Interviewer: How does a small protein grip a site where greasy side chains sit among histidines, charged groups and exposed backbone? That is the problem posed by this MmcQ/YjbR family DNA-binding protein from Nakamurella leprariae.

The target sequence, possibly one domain of the protein, is: MHATAARRATELLDVTRSFPFGPDTEAFKVRERIFLMTGRLTGSPILTMKCDPLQGESLRAELAVITPGHHMNKRHWISVAAGPGVTAELIDELVTDAYLLVVGALPRARRPALPDELARLVRRPGS

The starting design, a 65-residue minibinder, is: MNLSVAEMKKLLREDPKLRKEFKEFRKRVLGPENVPEEIDLYFPGNTFFDGLVRPFFEEWEKKNQ

Modelled complex:
């Protein structure tokens, strides 16, 4: 789960990675803004990432392993534990969506120069 | 620092002024838009949260030496 999320995150433009919260939690940023963390909950892997509020509500209703973001803004962040329905494809989509939400909140002049297919998908944080 | 993370969390549960200082610390580290309205100080075993608590107490200790 962590390796899939990290692979996808590092494929995205201008992503940096660091350990600002100690060696057991890695943070992924674009333009100094965090969009994804890889960590552990009671020894088990967990992902915490930015999410559109309406998408987050839908995901949590569908998948028990998805919860409001632990220790983050509950409207704009989700946490994902390993379990049924958490596929590599879902992780790829959620990581990409988190990145695009953060990029969409940047002033246009500060956004990474994305390929057209990603640029069309740029999202603003929920209202 | 001789305190465990569990002892640090206990201090946060018991002292409202310390909790306010911890919230301001989290706003500086995470950005104000990312900080939750409420925090669960009884939630166990989260490496992200433990990784916030330790450096907060290191900063707090320096101010109060």
């Amino acid at each position: 789960m962590h390796a899939t999320a990290a692979r996808r995150a590092t494929e995205l433009l201008d992503v940096t990675r660091s350990f600002p919260f100690g060696p057991d939690t890695e943070a992924f940023k674009v333009r100094e803004r965090i969009f994804l963390m890889t960590g552990r909950l009671t020894g088990s892997p967990i992902l915490t990432m930015k999410c559109d509020p309406l998408q987050g509500e839908s995901l949590r209703a569908e998948l028990a392993v998805i919860t409001p973001g632990h220790h983050m803004n509950k409207r704009h962040w989700i946490s994902v534990a390993a379990g049924p329905g958490v596929t590599a494809e879902l992780i790829d989509e959620l990581v990409t969506d988190a990145y695009l939400l953060v990029v969409g909140a940047l002033p246009r002049a500060r956004r990474p120069a994305l390929p057209d297919e990603l640029a069309r998908l740029v999202r603003r944080p929920g209202s | 620092m001789n305190l465990s993370v569990a002892e640090m969390k206990k201090l946060l549960r018991e002292d409202p002024k310390l909790r306010k200082e911890f919230k301001e610390f989290r706003k500086r580290v995470l950005g104000p838009e990312n900080v939750p309205e409420e925090i669960d100080l009884y939630f166990p075993g989260n490496t992200f949260f433990d990784g916030l608590v330790r450096p907060f107490f290191e900063e707090w200790e320096k101010k109060n030496q």

Designer: It has to cover nonpolar surface while giving buried polar groups hydrogen-bond partners. Every structure and binding outcome we discuss is computed, not measured. Each mutant is built on the working design, the best so far, and compared with it.

Interviewer: Take Asn46Tyr/Thr47Tyr. The binder's Asn46 rests against target His71, and Thr47, in helix 3, hydrogen-bonds to target Asp24, Thr25 and Arg40. Is predicted binding preserved?

Designer: No, it's greatly reduced, and no reliable pose emerges. Tyrosine may be too large for threonine's closely bonded niche, but either substitution could be responsible.

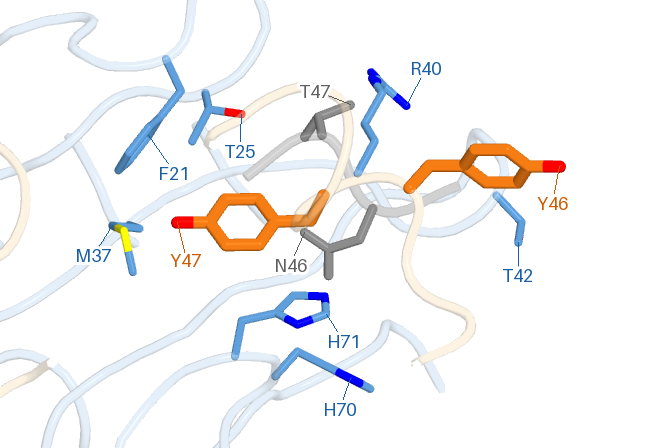
Asn46Tyr/Thr47Tyr near target Thr25, Arg40 and His71, with old side chains gray, new ones orange and target residues blue. Only one of the repeated predictions is pictured each time, with dashes for its possible hydrogen bonds; the text follows the consensus of the predictions, so the two can differ.

Interviewer: Leu30Thr/Asn46Ile changes a helix 2 leucine lying on target Phe21, along with that same loop asparagine. Which direction does predicted binding move?

Designer: Steeply downward, with no dependable placement. Threonine offers an aromatic ring less nonpolar surface, and isoleucine lacks asparagine's polar amide. Their effects can't be separated here.

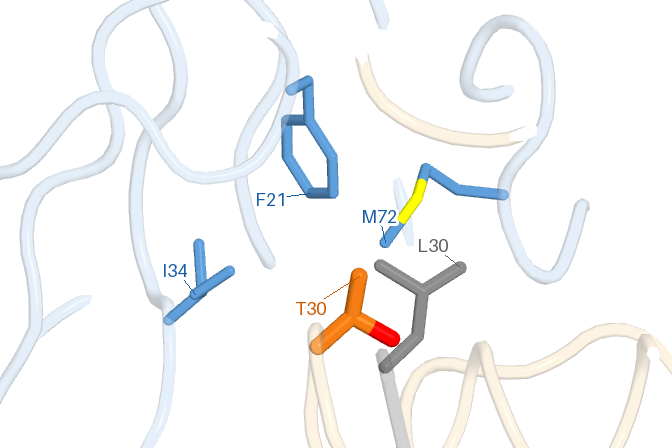
Leu30Thr beside target Phe21, Ile34 and Met72.

Interviewer: The binder's Val35, in a loop, only grazes target Asn73. Does Val35Thr show enhanced predicted affinity?

Designer: No, it's much diminished, and the pose becomes uncertain. So faint a contact doesn't explain that. Perhaps valine supports the binder's own loop, and replacing a methyl with a hydroxyl unsettles it.

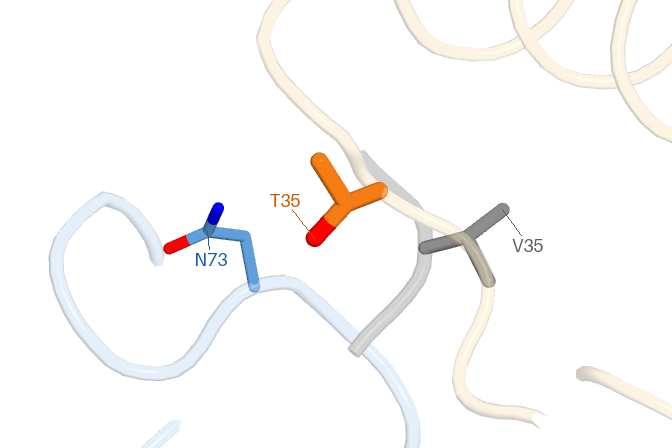
Val35Thr near target Asn73.

Interviewer: Leu52, in the binder's helix 3, sits against target Phe21. Does modelled binding hold up with Leu52Phe?

Designer: No, it's reduced. The new ring still meets Phe21. Binder Arg26 gains a hydrogen bond to target His71 and Leu30 reaches target Met72, but Thr47 loses its bond to the Asp24 backbone. A different shape here may shift how the binder sits.

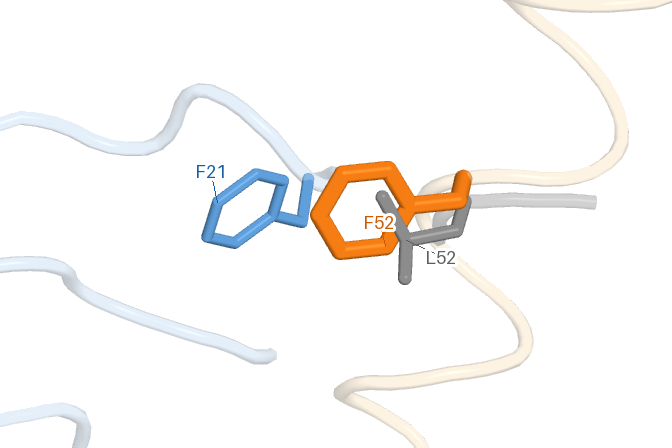
Leu52Phe against target Phe21.

Interviewer: Back at the valine brushing target Asn73, which way does Val35Ile move the prediction?

Designer: Downward, though less than threonine does, and again without a trustworthy pose. Isoleucine stays nonpolar and adds just one carbon, so the loop may be sensitive to size as well as polarity.

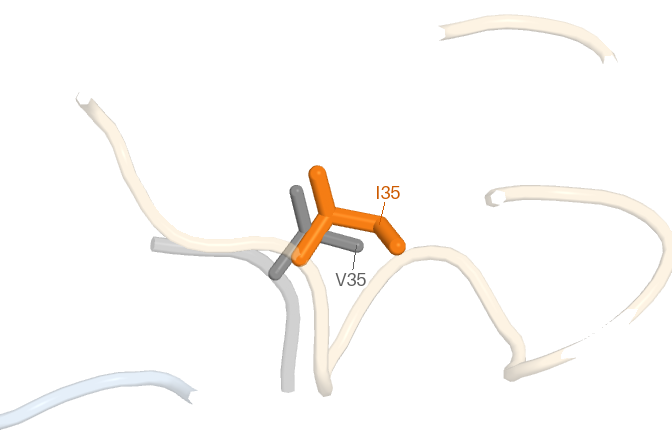
Val35Ile, with no target residue close enough to be drawn.

Interviewer: Consider Asn34Tyr/Gly45Lys, both in binder loops. Asn34 touches target Met72 and hydrogen-bonds to Trp77 and the Asn73 backbone. Gly45 pairs its backbone with that of target Thr42. Is expected affinity enhanced?

Designer: No, it falls sharply, and the complex can't be placed with confidence. Tyrosine removes a compact amide, while lysine restricts the backbone shapes that glycine allows. Either could disrupt the bonding.

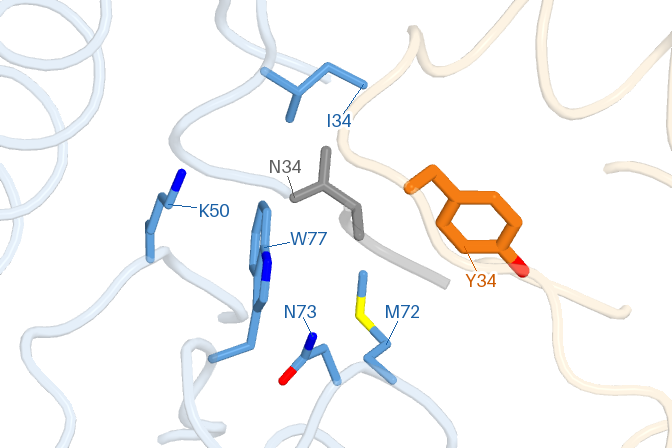
Asn34Tyr near target Met72, Asn73 and Trp77.

Interviewer: In the binder's loops, Pro36 contacts target His71 and Met72, and Phe43 contacts Leu41, His70 and His71. Does predicted binding survive Pro36Leu/Phe43Arg?

Designer: No, it's heavily reduced, leaving no credible pose. Losing proline may loosen the loop, and arginine brings charge to a partly nonpolar patch. The pair doesn't tell us which matters.

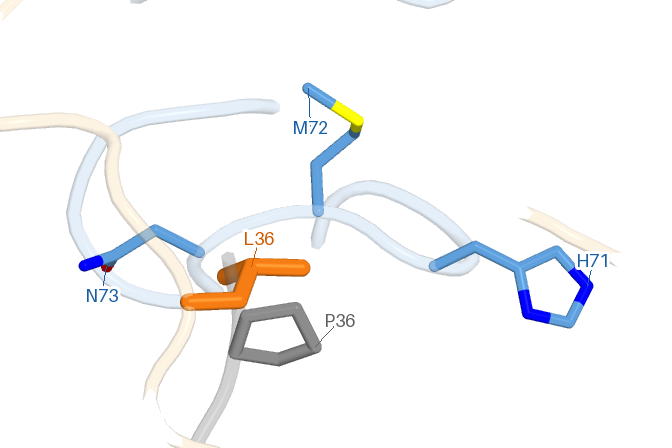
Pro36Leu beside target His71, Met72 and Asn73.

Interviewer: The binder's Glu33 hydrogen-bonds to target Asn73 through its backbone. Where does Glu33Met take modelled binding?

Designer: Far downward, with no settled pose. Methionine has the same backbone groups, so that contact doesn't explain the loss. The charged side chain may help maintain the loop's shape.

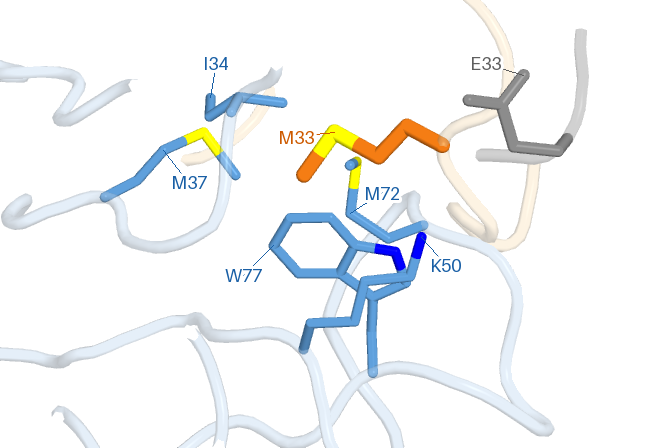
Glu33Met laid onto the earlier design's pose, near target Ile34, Met72 and Trp77.

Interviewer: Phe43Pro replaces just the binder ring that lies on target Leu41, His70 and His71. Is predicted affinity enhanced?

Designer: Yes, enhanced, and this becomes the working design. Proline keeps Leu41 and His70 but leaves His71, which binder Asp40 now touches and hydrogen-bonds to. Thr47 loses its backbone bond to target Thr25. Removing the bulky ring plausibly lets the loop settle differently around the histidines.

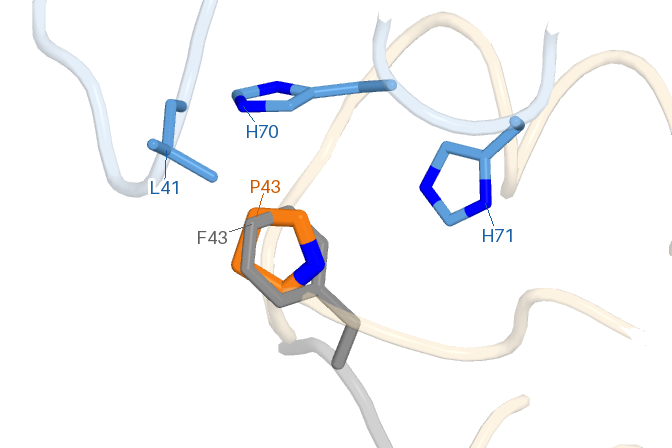
Phe43Pro beside target Leu41, His70 and His71.

Interviewer: Next door, the binder's Tyr42 makes only glancing contact with target His71. Is predicted binding preserved with Tyr42Glu?

Designer: Preserved and improved, so Glu42 joins Pro43 in the working design. It hydrogen-bonds to His71 through its backbone. Since the carboxylate isn't making that bond, the benefit may come from how the loop sits without another large ring.

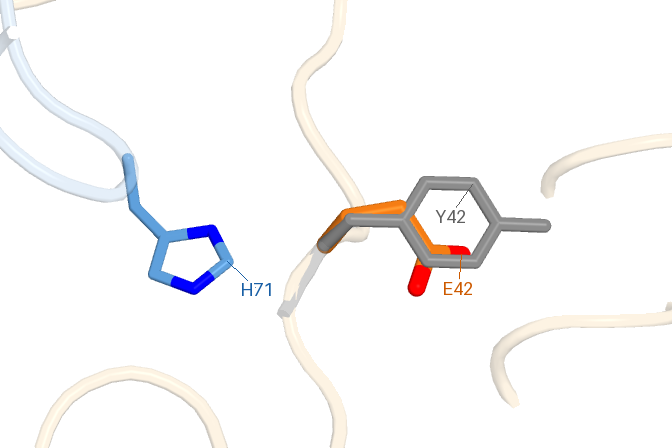
Tyr42Glu next to target His71.

Interviewer: Binder Thr47 still hydrogen-bonds to target Thr25 and the backbones of Asp24 and Arg40. Which direction does the prediction move with Thr47Ile?

Designer: Sharply downward, and no convincing pose remains. Isoleucine keeps threonine's branching but is larger and has no hydroxyl. Together with the tyrosine mutant, this suggests that the niche needs a small side chain that can hydrogen-bond.

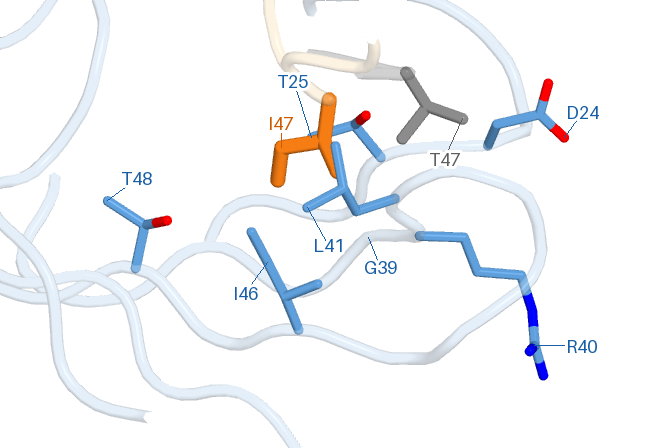
Thr47Ile among target Asp24, Thr25, Gly39 and Arg40.

Interviewer: In the working design, Asn46 touches target Leu41 and His71 and hydrogen-bonds to His70, while Phe49, in helix 3, leans on His71. Does Asn46Gly/Phe49Leu enhance computed affinity?

Designer: No, it's diminished. Leu49 still reaches His71, but Gly46 merely skims Arg40 and Leu41. Binder Thr47 regains its backbone bond to Thr25, and Asp40 loses a contact with target Lys74. The missing asparagine contacts could account for it, though the smaller residue at 49 may contribute.

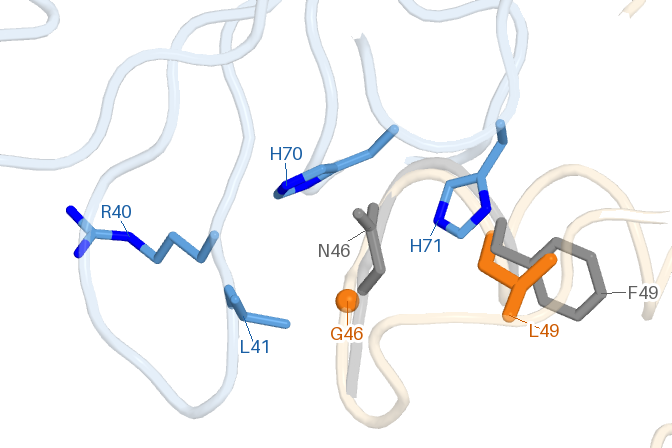
Asn46Gly/Phe49Leu near target Arg40, Leu41, His70 and His71.

Interviewer: Asn46His alone changes that same partner of target Leu41, His70 and His71. Is binding expected to hold?

Designer: No, it's reduced. Histidine touches all three and keeps a hydrogen bond to His70, so the contacts don't explain the drop. Asparagine may simply suit the turn into helix 3 better.

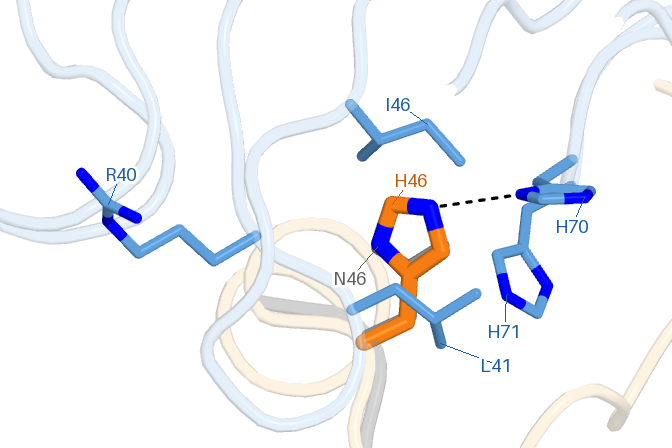
Asn46His beside target Leu41, His70 and His71.

Interviewer: Returning to the binder leucine on target Phe21, which way does predicted binding go with Leu52Met?

Designer: A long way downward. Methionine still touches Phe21. Binder Arg26, Glu33 and Thr47 even gain hydrogen bonds to the target, while Asp40 leaves target Lys74. Those contacts hardly explain such a loss, but leucine's branched shape may fit better than a flexible chain or a flat ring.

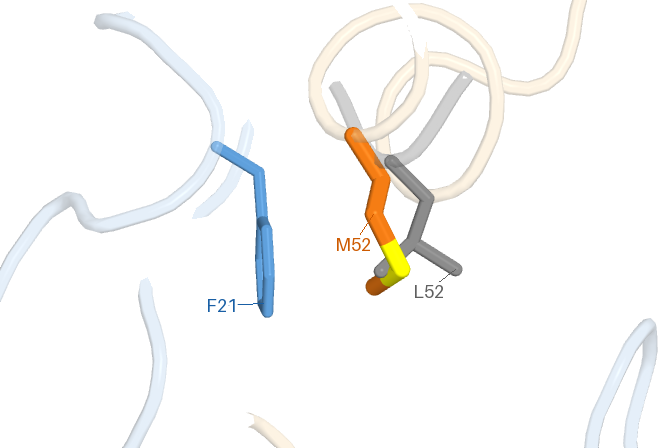
Leu52Met against target Phe21.

Interviewer: With Pro43Asn/Pro55Leu, the first binder proline touches target Leu41 and His70, and the second, in helix 3, has no consistent contact. Is predicted affinity enhanced?

Designer: Yes, enhanced, and both carry forward. Asn43 has no consistent target contact, and Leu55 only brushes target Pro20. Binder Glu33 recovers its backbone bond to Asn73, while Asp40 lets go of His71. The contacts offer little explanation. Replacing a helical proline may steady helix 3, but neither substitution is tested alone.

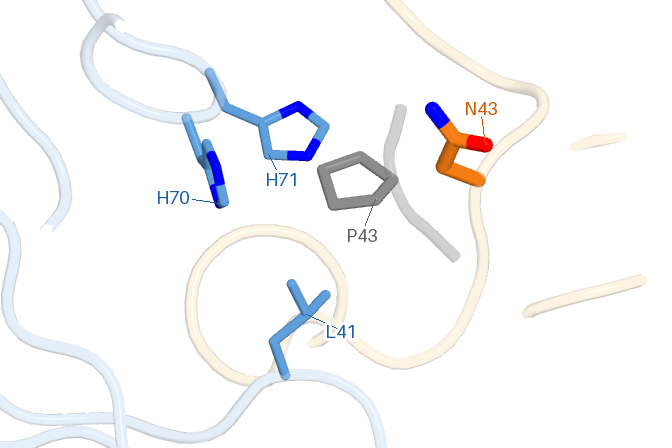
Pro43Asn near target Leu41, His70 and His71.

Interviewer: Leu30Pro/Asn34Phe alters the binder's helix 2 contact with target Phe21 and its loop contact with Met72, Asn73 and Trp77. Is modelled binding preserved?

Designer: No, it's greatly reduced. Pro30 still meets Phe21, and Phe34 lies against target Ile34, Met72 and Trp77, but both of asparagine's hydrogen bonds disappear. Binder Glu33 and Pro36 also lose their contacts, although Arg26 gains a bond to His71. The lost bonds, helix strain from proline, or both could be responsible.

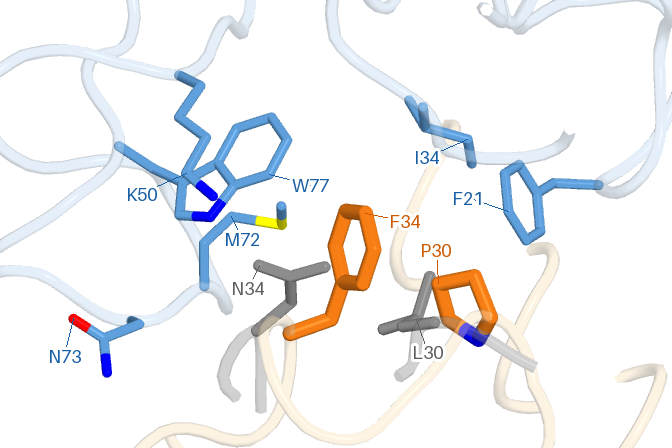
Leu30Pro/Asn34Phe near target Phe21, Ile34, Met72 and Trp77.

Interviewer: Leu52Gly removes the binder side chain resting on target Phe21. Which direction does predicted binding move?

Designer: Steeply downward. Glycine scarcely reaches the ring. Binder Arg26, Leu30 and Phe48 pick up contacts, but Thr47 loses its bond to the target's Asp24 backbone. Glycine probably leaves a gap and weakens the helix, which again points to leucine's fit.

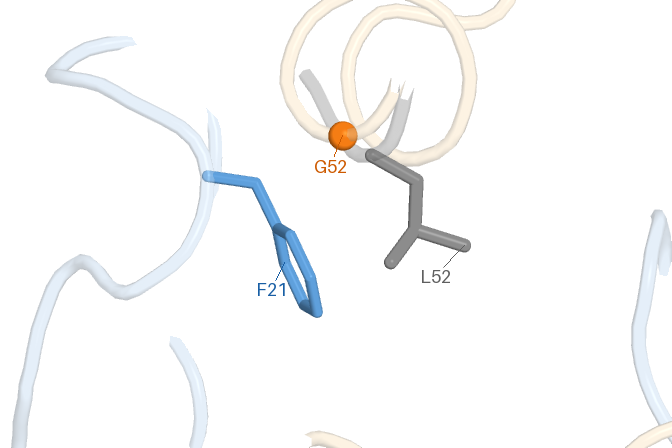
Leu52Gly opposite target Phe21.

Interviewer: Which design comes out best overall?

Designer: The one carrying Tyr42Glu/Phe43Asn/Pro55Leu relative to the start. It is predicted to bind far better than the starting design, with a confidently modelled interface.

Its sequence is: MNLSVAEMKKLLREDPKLRKEFKEFRKRVLGPENVPEEIDLENPGNTFFDGLVRLFFEEWEKKNQ

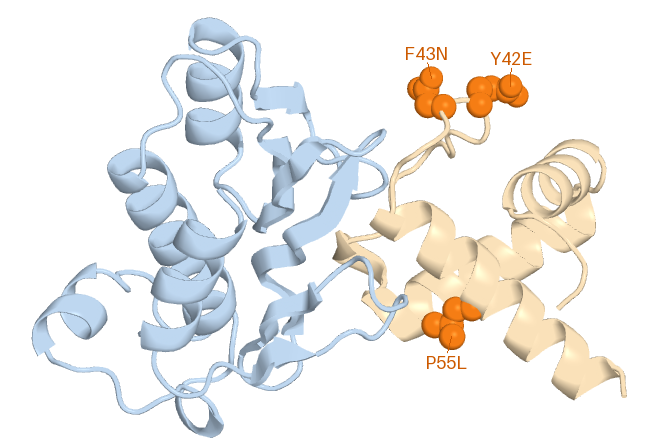
The final complex, with the target pale blue, the binder pale orange and side chains that differ from the start as orange spheres.

Interviewer: So what does this target want from a binder?

Designer: The predictions favor nonpolar cover flanked by well-placed hydrogen bonds. Binder Val29, Leu30, Phe48 and Leu52 gather around target Phe21, with leucine preferred at 52 over every replacement tried. Phe48 also reaches target Met37, His71 and Met72, and binder Pro36, Asn46 and Phe49 help cover His71.

On the polar side, they favor a small hydroxyl-bearing residue, Thr47, against target Asp24, Thr25 and Arg40, and asparagine at binder position 46. Binder Asn34 bonds to target Asn73 and Trp77, and Gly45 to Thr42, though the evidence for keeping these two comes from paired substitutions. Glu33 and Val35 appear worth keeping even though their side chains do little directly.

The predicted gains come at binder positions 42, 43 and possibly 55, none of which is a main contact in the final model. The predictions favor polar residues over aromatic rings at the first two, and perhaps leucine over proline at the third. They argue against adding bulk at the hydrogen-bonding positions, and against assuming that extra contacts mean a better fit.